Scientist: The target is the UPF0235 protein SYO3AOP1_0257: MSKRSIVKSISSSKTLANVLQKVADKKNEIILQIYAKPGAKRNKVTDISVEFIGIQLAAQPRDGKANDELLSYLSELFNIKKSGICMIRGDTSRIKTIKVSTDKSEDDIRSLLESEINS

The starting minibinder is: QSIAEIAERIARRGLAREDFPPEDREALIRQRAELALARYFEENPGLSEGERQRRLQEVERIVREARRELYANQ

Predicted starting complex, target first:
């Protein structure tokens, strides 16, 4: 399988579902697969691959500060209340599964993430 | 495709992430296997409690074996 085939798959709404995924039969919930990189100078979406959204965070990786920074960053980026963004797995790991409760579409979320890479 | 086959594929892919340190590979495997199992139960709501427990045990065994392999060279 070529790298172009993988990139083409990522660019469609169905393929982005590998990293942005609706929970089955639940409207308004999107799952994000995130690789978190604490200790950076500023918050940034660094890349989107087939498997992960790479996010660097301006916070140290201790006492939950990086987790709180990640949730706050996503809240601001998606313009969604922080209560609508929940870490469901990865509390002590760089690999994180985040649930986003929103009426925004997967395409809207994808566009916001892609825009942040290019900003 | 069986849940065991799905979990085995998750484990193989995670173990192959040589760009990740062992603890990240372990977390990747466990999180994805748990998510896959949850989706499997949602897609198969008619499973009995015994059937659900057998599937859980199959997936837990696969994750445990992957963890063991991951740390075998510590």
């Amino acid at each position: 399988m070529s790298k172009r085939s993988i990139v083409k798959s990522i660019s469609s709404s169905k393929t982005l579902a590998n990293v942005l995924q609706k929970v089955a039969d639940k409207k308004n919930e999107i799952i994000l697969q995130i690789y978190a990189k604490p200790g950076a100078k500023r918050n940034k979406v660094t890349d989107i691959s087939v498997e992960f959204i790479g996010i660097q965070l301006a916070a140290q990786p201790r006492d939950g500060k990086a987790n709180d920074e990640l949730l706050s960053y996503l809240s601001e980026l998606f313009n969604i209340k922080k209560s609508g963004i929940c870490m469901i797995r990865g509390d002590t790991s760089r690999i994180k599964t985040i649930k986003v409760s929103t009426d925004k579409s997967e395409d809207d979320i994808r566009s916001l993430l892609e825009s942040e890479i290019n900003s | 495709q069986s849940i065991a086959e799905i979990a085995e594929r998750i484990a193989r892919r995670g173990l192959a992430r040589e760009d990740f340190p062992p603890e990240d590979r372990e977390a990747l495997i466990r999180q994805r296997a748990e998510l896959a199992l949850a989706r499997y139960f949602e897609e198969n709501p008619g499973l009995s409690e015994g059937e659900r427990q057998r599937r859980l045990q199959e997936v837990e065994r696969i994750v445990r074996e992957a963890r063991r392999e991951l740390y075998a060279n510590q």

Where do they meet?

Colleague: On the target's strands around Tyr35, Arg89, Ile95 and Thr97, and loops carrying Glu51, Phe52 and Arg94. The binder uses its second helix and the preceding loop. All structures and binding outcomes here are computed predictions, not measurements. Each mutant is compared with the baseline, the best design so far.

Scientist: What does Phe20→Arg/Asp24→Val in the binder do to binding?

Colleague: It sharply weakens predicted binding, leaving no reliable pose. Loop residue Phe20 rests on the target's Tyr35, Phe52 and Ile95, while Asp24 hydrogen-bonds to Tyr35 and pairs with the target's Arg94. Burying a charge or losing those polar links could each be costly.

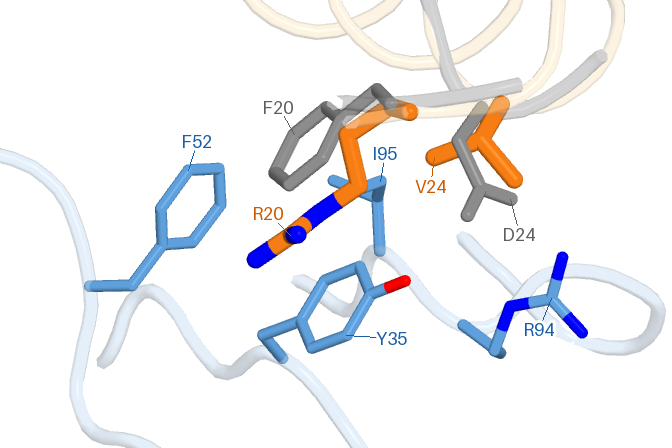
Phe20→Arg/Asp24→Val overlaid on the baseline pose, with old side chains gray, new ones orange, and target Tyr35, Phe52, Arg94 and Ile95 blue. The close-ups each come from a single predicted structure, whose polar contacts are dashed; the text counts only contacts that most of the models share.

Scientist: Could Glu8→Arg/Gln31→Lys/Glu42→Arg boost affinity?

Colleague: No, predicted affinity plunges, and the placement becomes uncertain. Gln31, in the second helix, hydrogen-bonds to the target's Thr97 and Ile95 backbone, beside Arg89, which might repel lysine. Glu8 and Glu42 have little contact, making Gln31 the suspect, though it isn't isolated.

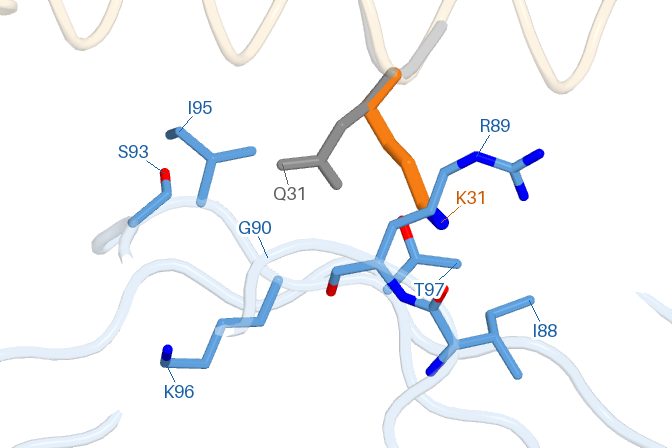
Gln31→Lys overlaid on the baseline pose near target Arg89, Ile95 and Thr97.

Scientist: I'm tempted to drop Arg17→Tyr. Would I miss a better binder?

Colleague: Yes, it's predicted to bind better and becomes the baseline. This loop position trades a salt bridge with the target's Glu51 for a hydrogen bond and packing against it. The pose shifts, bringing binder Leu28 and Arg32 to the target's Gln33, which may offset Phe20 leaving the target's Ile95.

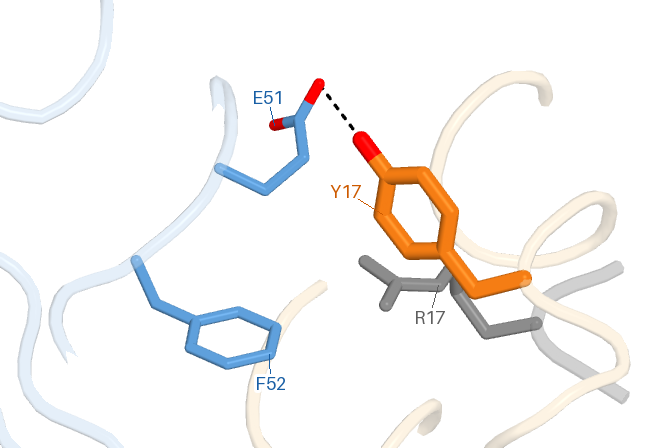
Arg17→Tyr beside target Glu51 and Phe52.

Scientist: What's Phe20→Glu likely to do?

Colleague: Likely diminish binding greatly; no dependable complex emerges. Phe20 lies against the target's Phe52, and a carboxylate is probably a poor partner for that nonpolar ring.

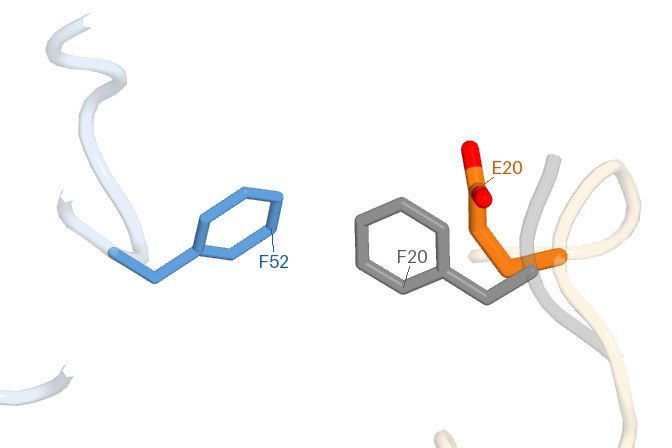
Phe20→Glu overlaid on the baseline pose beside target Phe52.

Scientist: Does Leu28→Val/Glu42→Lys/Glu43→Pro impair binding?

Colleague: Yes, severely in the prediction, which finds no convincing pose. Leu28 reaches the target's Gln33 and Ile95, and valine may fall short. The glutamates make little or no contact, but proline could disrupt the second helix.

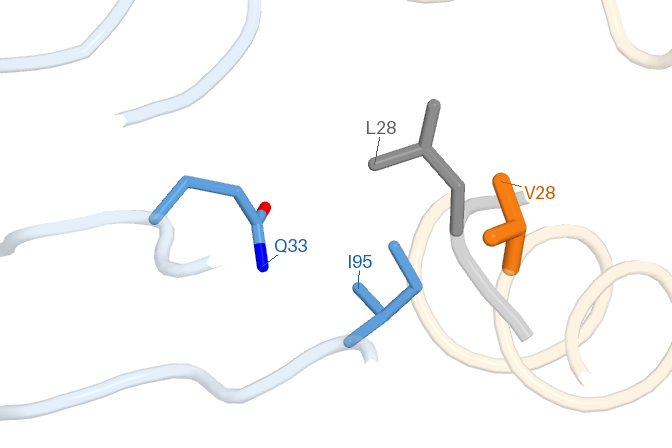
Leu28→Val overlaid on the baseline pose near target Gln33 and Ile95.

Scientist: True or false: Phe20→Ile/Arg32→Ser strengthens binding.

Colleague: True, predicted binding improves greatly, and this is the new baseline. Ile20 contacts the target's Tyr35 as well as Phe52. Ser32, in the second helix, keeps the hydrogen bond to the target's Gln33 but gives up arginine's salt bridge and backbone hydrogen bond with Glu51. In the shifted pose, binder Arg13 settles against the target's Val50 and Glu51. Smaller side chains may allow a closer fit, but neither replacement can take sole credit.

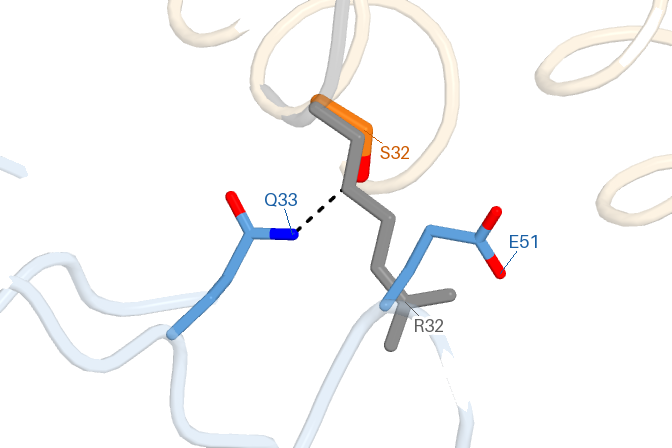
Arg32→Ser near target Gln33 and Glu51, with the old binder overlaid on the new pose.

Scientist: What does Gly14→Ala/Pro22→Val do?

Colleague: It weakens modelled binding. Neither position, in the first and second helices respectively, holds a steady target contact before or after. The pose moves, perhaps because glycine and proline shape the backbone around the intervening loop.

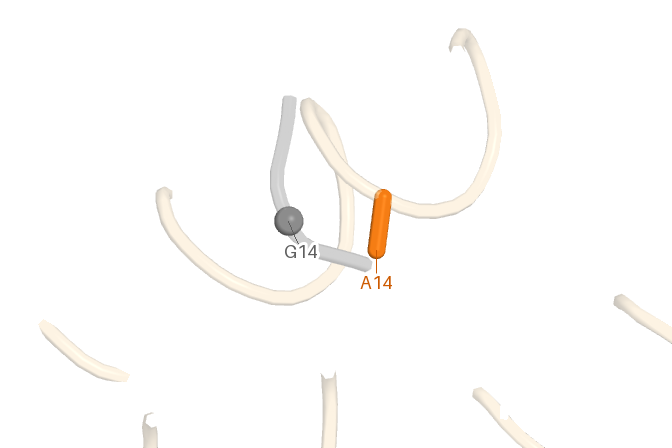
Gly14→Ala, with no target residue close enough to draw.

Scientist: Could Leu15→Ala boost affinity?

Colleague: No, it likely reduces it a great deal, and the binder has no well-defined placement. Leu15, in the first helix, has no lasting target contact, so the interface doesn't explain this. It may support the binder's own fold.

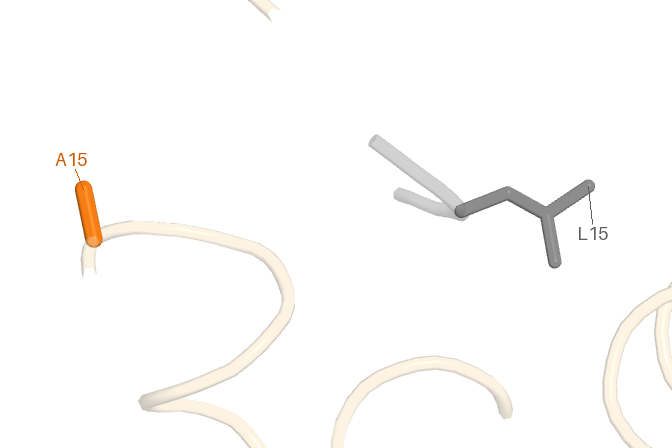
Leu15→Ala overlaid on the baseline pose, with no target residue close enough to draw.

Scientist: Would skipping Arg13→Tyr mean missing a better binder?

Colleague: No, predicted binding declines steeply. From the first helix, Arg13 forms a salt bridge with the target's Glu51. Neutral tyrosine lies against the target's Ser49 and Val50 instead. The binder shifts, and Tyr17 and Gln31 lose their hydrogen bonds to the target's Glu51 and Ile95 backbone, suggesting that the charge pair steadies this pose.

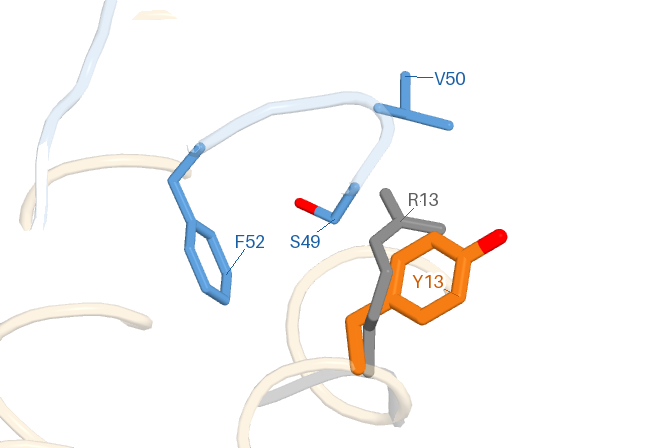
Arg13→Tyr near target Ser49, Val50 and Phe52, with the old binder overlaid on the new pose.

Scientist: What's Leu35→Tyr likely to do?

Colleague: Likely weaken binding considerably. Leu35, in the second helix, fits against the target's Ile31 and Thr97; tyrosine keeps only Ile31. The larger ring may push the helix aside, since binder Gln31 also loses its hold on the target's Ile95.

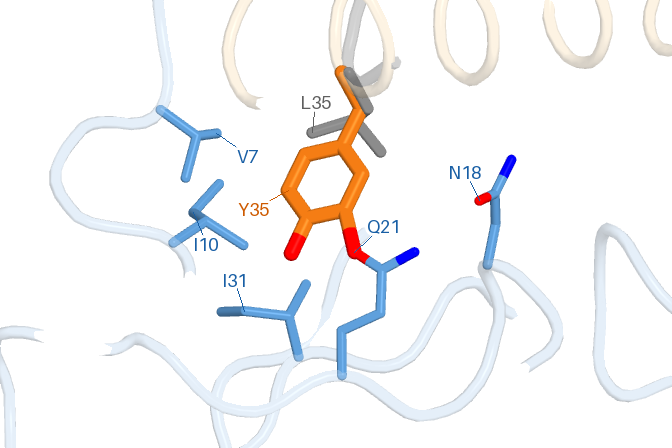
Leu35→Tyr near target Ile10 and Ile31, with the old binder overlaid on the new pose.

Scientist: Does Ile10→Asn impair binding?

Colleague: Yes, predicted binding suffers badly, with no trustworthy pose. The binder's Ile10 only grazes the target's Glu51, which hardly explains it. Polar asparagine, a poor helix former, might destabilize the first helix.

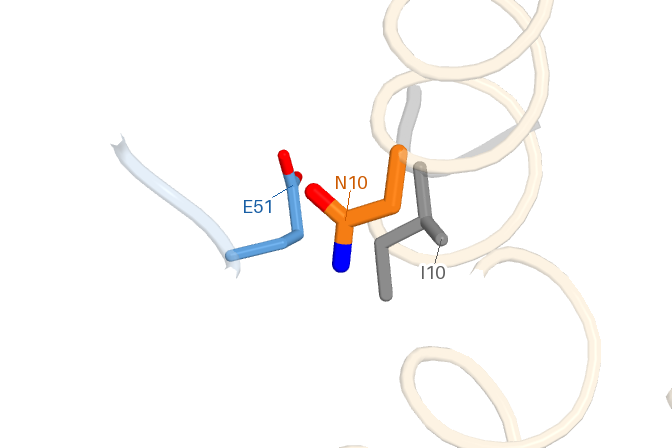
Ile10→Asn overlaid on the baseline pose near target Glu51.

Scientist: True or false: Leu15→Ala/Tyr17→Arg/Glu34→Asp strengthens binding.

Colleague: True, predicted binding improves, and all three carry forward. Where Tyr17 hydrogen-bonded to the target's Glu51, Arg17 forms a salt bridge and adds a hydrogen bond to Ser49, though binder Arg13 loses its own bridge. Asp34, in the second helix, keeps the salt bridge to the target's Arg89 and now packs against it instead of Leu16. Ala15 still has no steady contact. It hurt alone, and tyrosine previously beat arginine at 17, so context seems to matter.

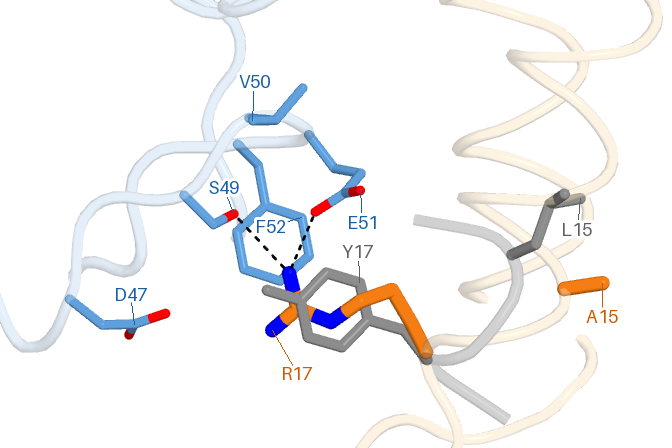
Leu15→Ala/Tyr17→Arg with target Asp47, Ser49, Glu51 and Phe52.

Scientist: What does Gly14→Ala/Asp34→Glu/Asn44→His do?

Colleague: It lowers predicted binding. Glu34 keeps the bridge to the target's Arg89, but its packing moves from there to Leu16 as the pose shifts. Position 14 and loop position 44 stay clear of the target, though indirect effects are possible.

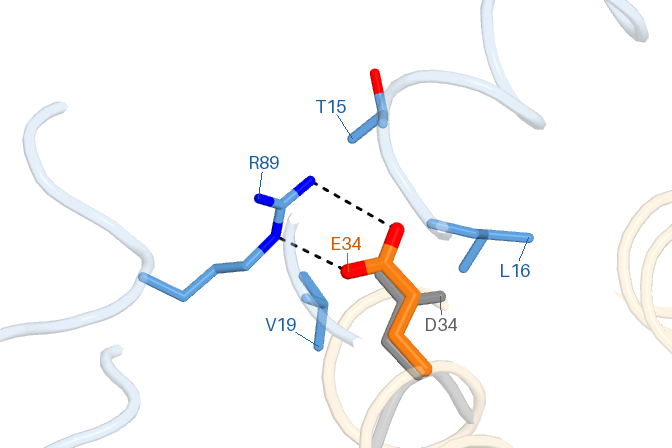
Asp34→Glu near target Leu16 and Arg89, with the old binder overlaid on the new pose.

Scientist: Could Asp34→Glu/Arg52→Lys boost affinity?

Colleague: No, expected affinity falls sharply. Position 52, in the binder's third helix, has no steady contact either way. Glu34 pairs with the target's Arg89 without packing on it. Binder Arg17 abandons the target's Ser49 and Glu51 for Asp47, and Arg13 regaining its Glu51 bridge apparently doesn't compensate.

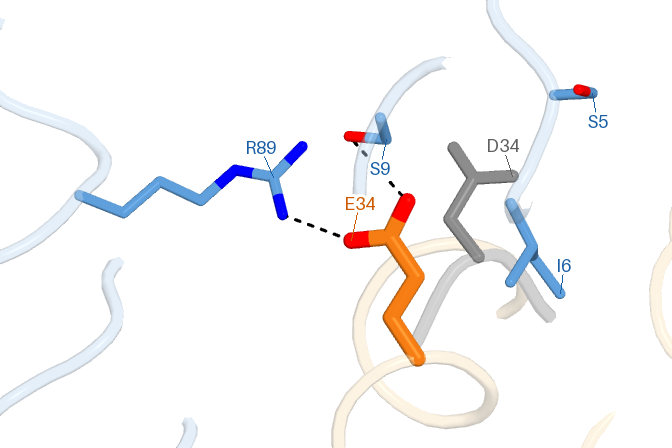
Asp34→Glu near target Ser5, Ile6, Ser9 and Arg89.

Scientist: Suppose I leave out Leu28→Val/Gln31→Arg/Glu42→Ala. Would I lose a better binder?

Colleague: No, modelled binding is far poorer, and no clear arrangement emerges. Leu28 spans the target's Glu51, Phe52 and Ile95, which valine may not manage. Arginine could disturb Gln31's hydrogen bonds and repel the target's Arg89. Glu42 has no steady contact to lose.

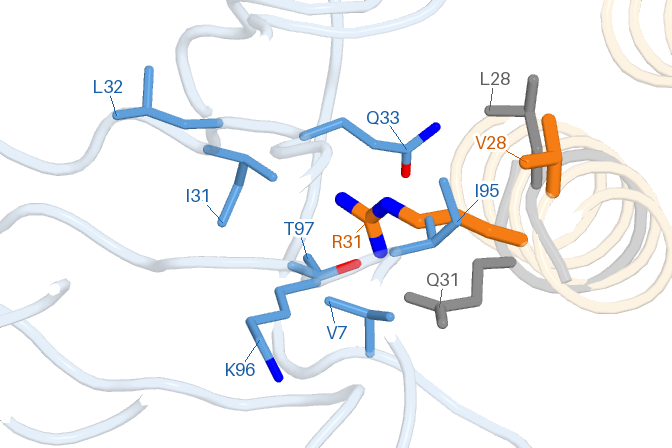
Leu28→Val/Gln31→Arg overlaid on the baseline pose near target Gln33, Ile95 and Thr97.

Scientist: What's Asp34→Glu/Glu43→Arg likely to do?

Colleague: Likely diminish binding substantially. Position 43 stays out of the interface. Glu34 again keeps only the salt bridge to the target's Arg89, while binder Arg17 slides to the target's Asp47 and binder Asp24 stops packing on Arg94.

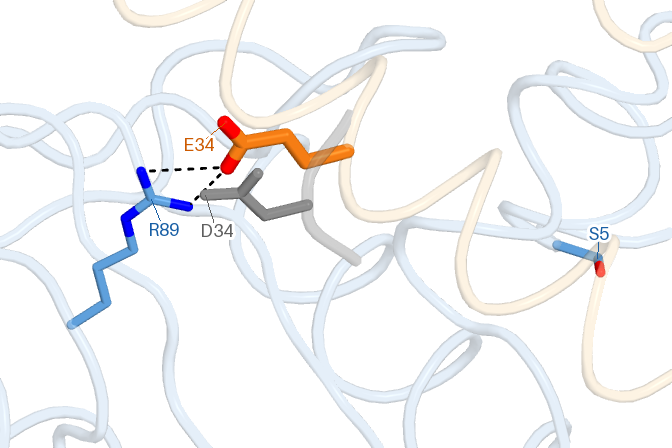
Asp34→Glu near target Ser5 and Arg89.

Scientist: Does Asp34→Glu alone impair binding?

Colleague: Yes, predicted binding is heavily impaired. The binder adopts a different pose, with Glu34 just brushing the target's Arg89. This isolates position 34: although the charge is unchanged, one extra methylene seems to spoil the fit on this baseline.

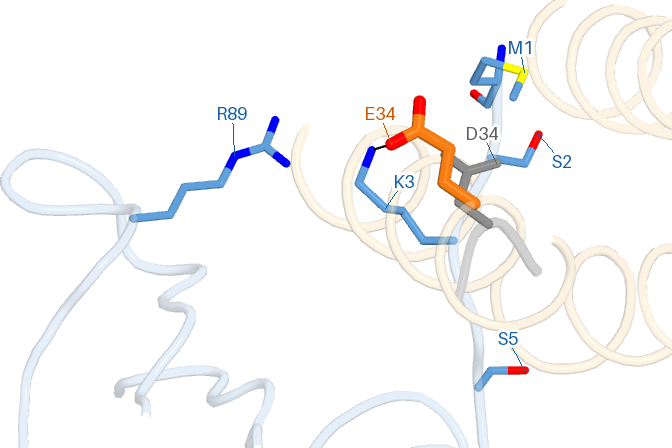
Asp34→Glu near target Met1, Lys3, Ser5 and Arg89.

Scientist: True or false: Arg17→Glu/Leu28→Phe/Arg30→Met strengthens binding.

Colleague: False; predicted binding gets much weaker, and the pose is unresolved. Glutamate at 17 would face the target's Glu51 with a like charge, and phenylalanine may crowd Leu28's place by the target's Phe52 and Ile95. Arg30 only skims the target's Arg89. Their separate effects are unknown.

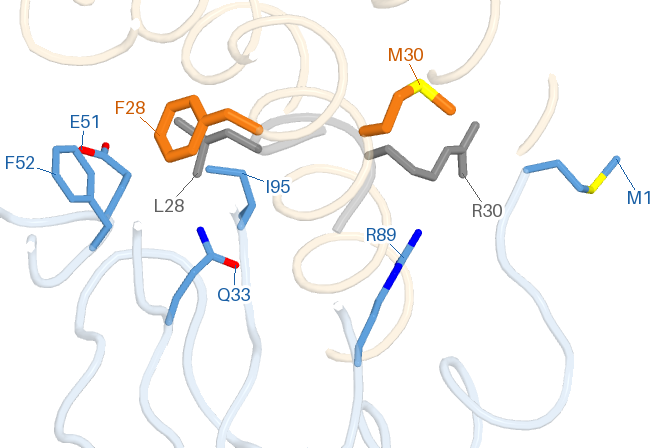
Leu28→Phe/Arg30→Met near target Glu51, Phe52, Arg89 and Ile95.

Scientist: Which design comes out best?

Colleague: The one carrying Leu15→Ala/Phe20→Ile/Arg32→Ser/Glu34→Asp, with Arg17 restored. It has a confidently modelled interface and is predicted to bind far better than the start: QSIAEIAERIARRGAAREDIPPEDREALIRQSADLALARYFEENPGLSEGERQRRLQEVERIVREARRELYANQ

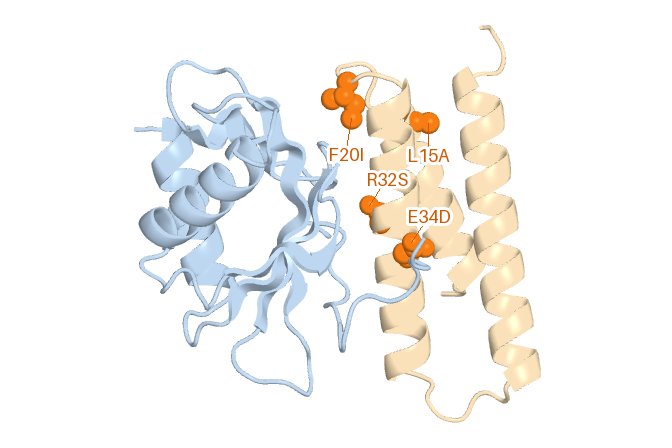
The final complex, with the target pale blue, the binder pale orange and side chains that differ from the start as orange spheres.

Scientist: So what does this target want?

Colleague: The predictions favor a nonpolar center with matched charges around it. Binder Ile20, Ala27, Leu28 and Leu35 cover the target's Tyr35, Phe52, Ile95 and Thr97. Neutral, polar Gln31 hydrogen-bonds to the target's Thr97 and Ile95 backbone, and small Ser32 to its Gln33. Binder Arg13 and Arg17 meet the target's Glu51, though tyrosine also serves at 17 in earlier designs. Acidic Glu23 and Asp24 pair with the target's Arg94, and short Asp34 with its Arg89.

They disfavor a charge at binder position 20, tyrosine at 13 or 35, asparagine at 10 and, in the final setting, glutamate at 34. Resizing Leu28, putting a positive charge at 31 or a negative one at 17, and replacing Gly14 also look risky, though those appear only alongside other replacements.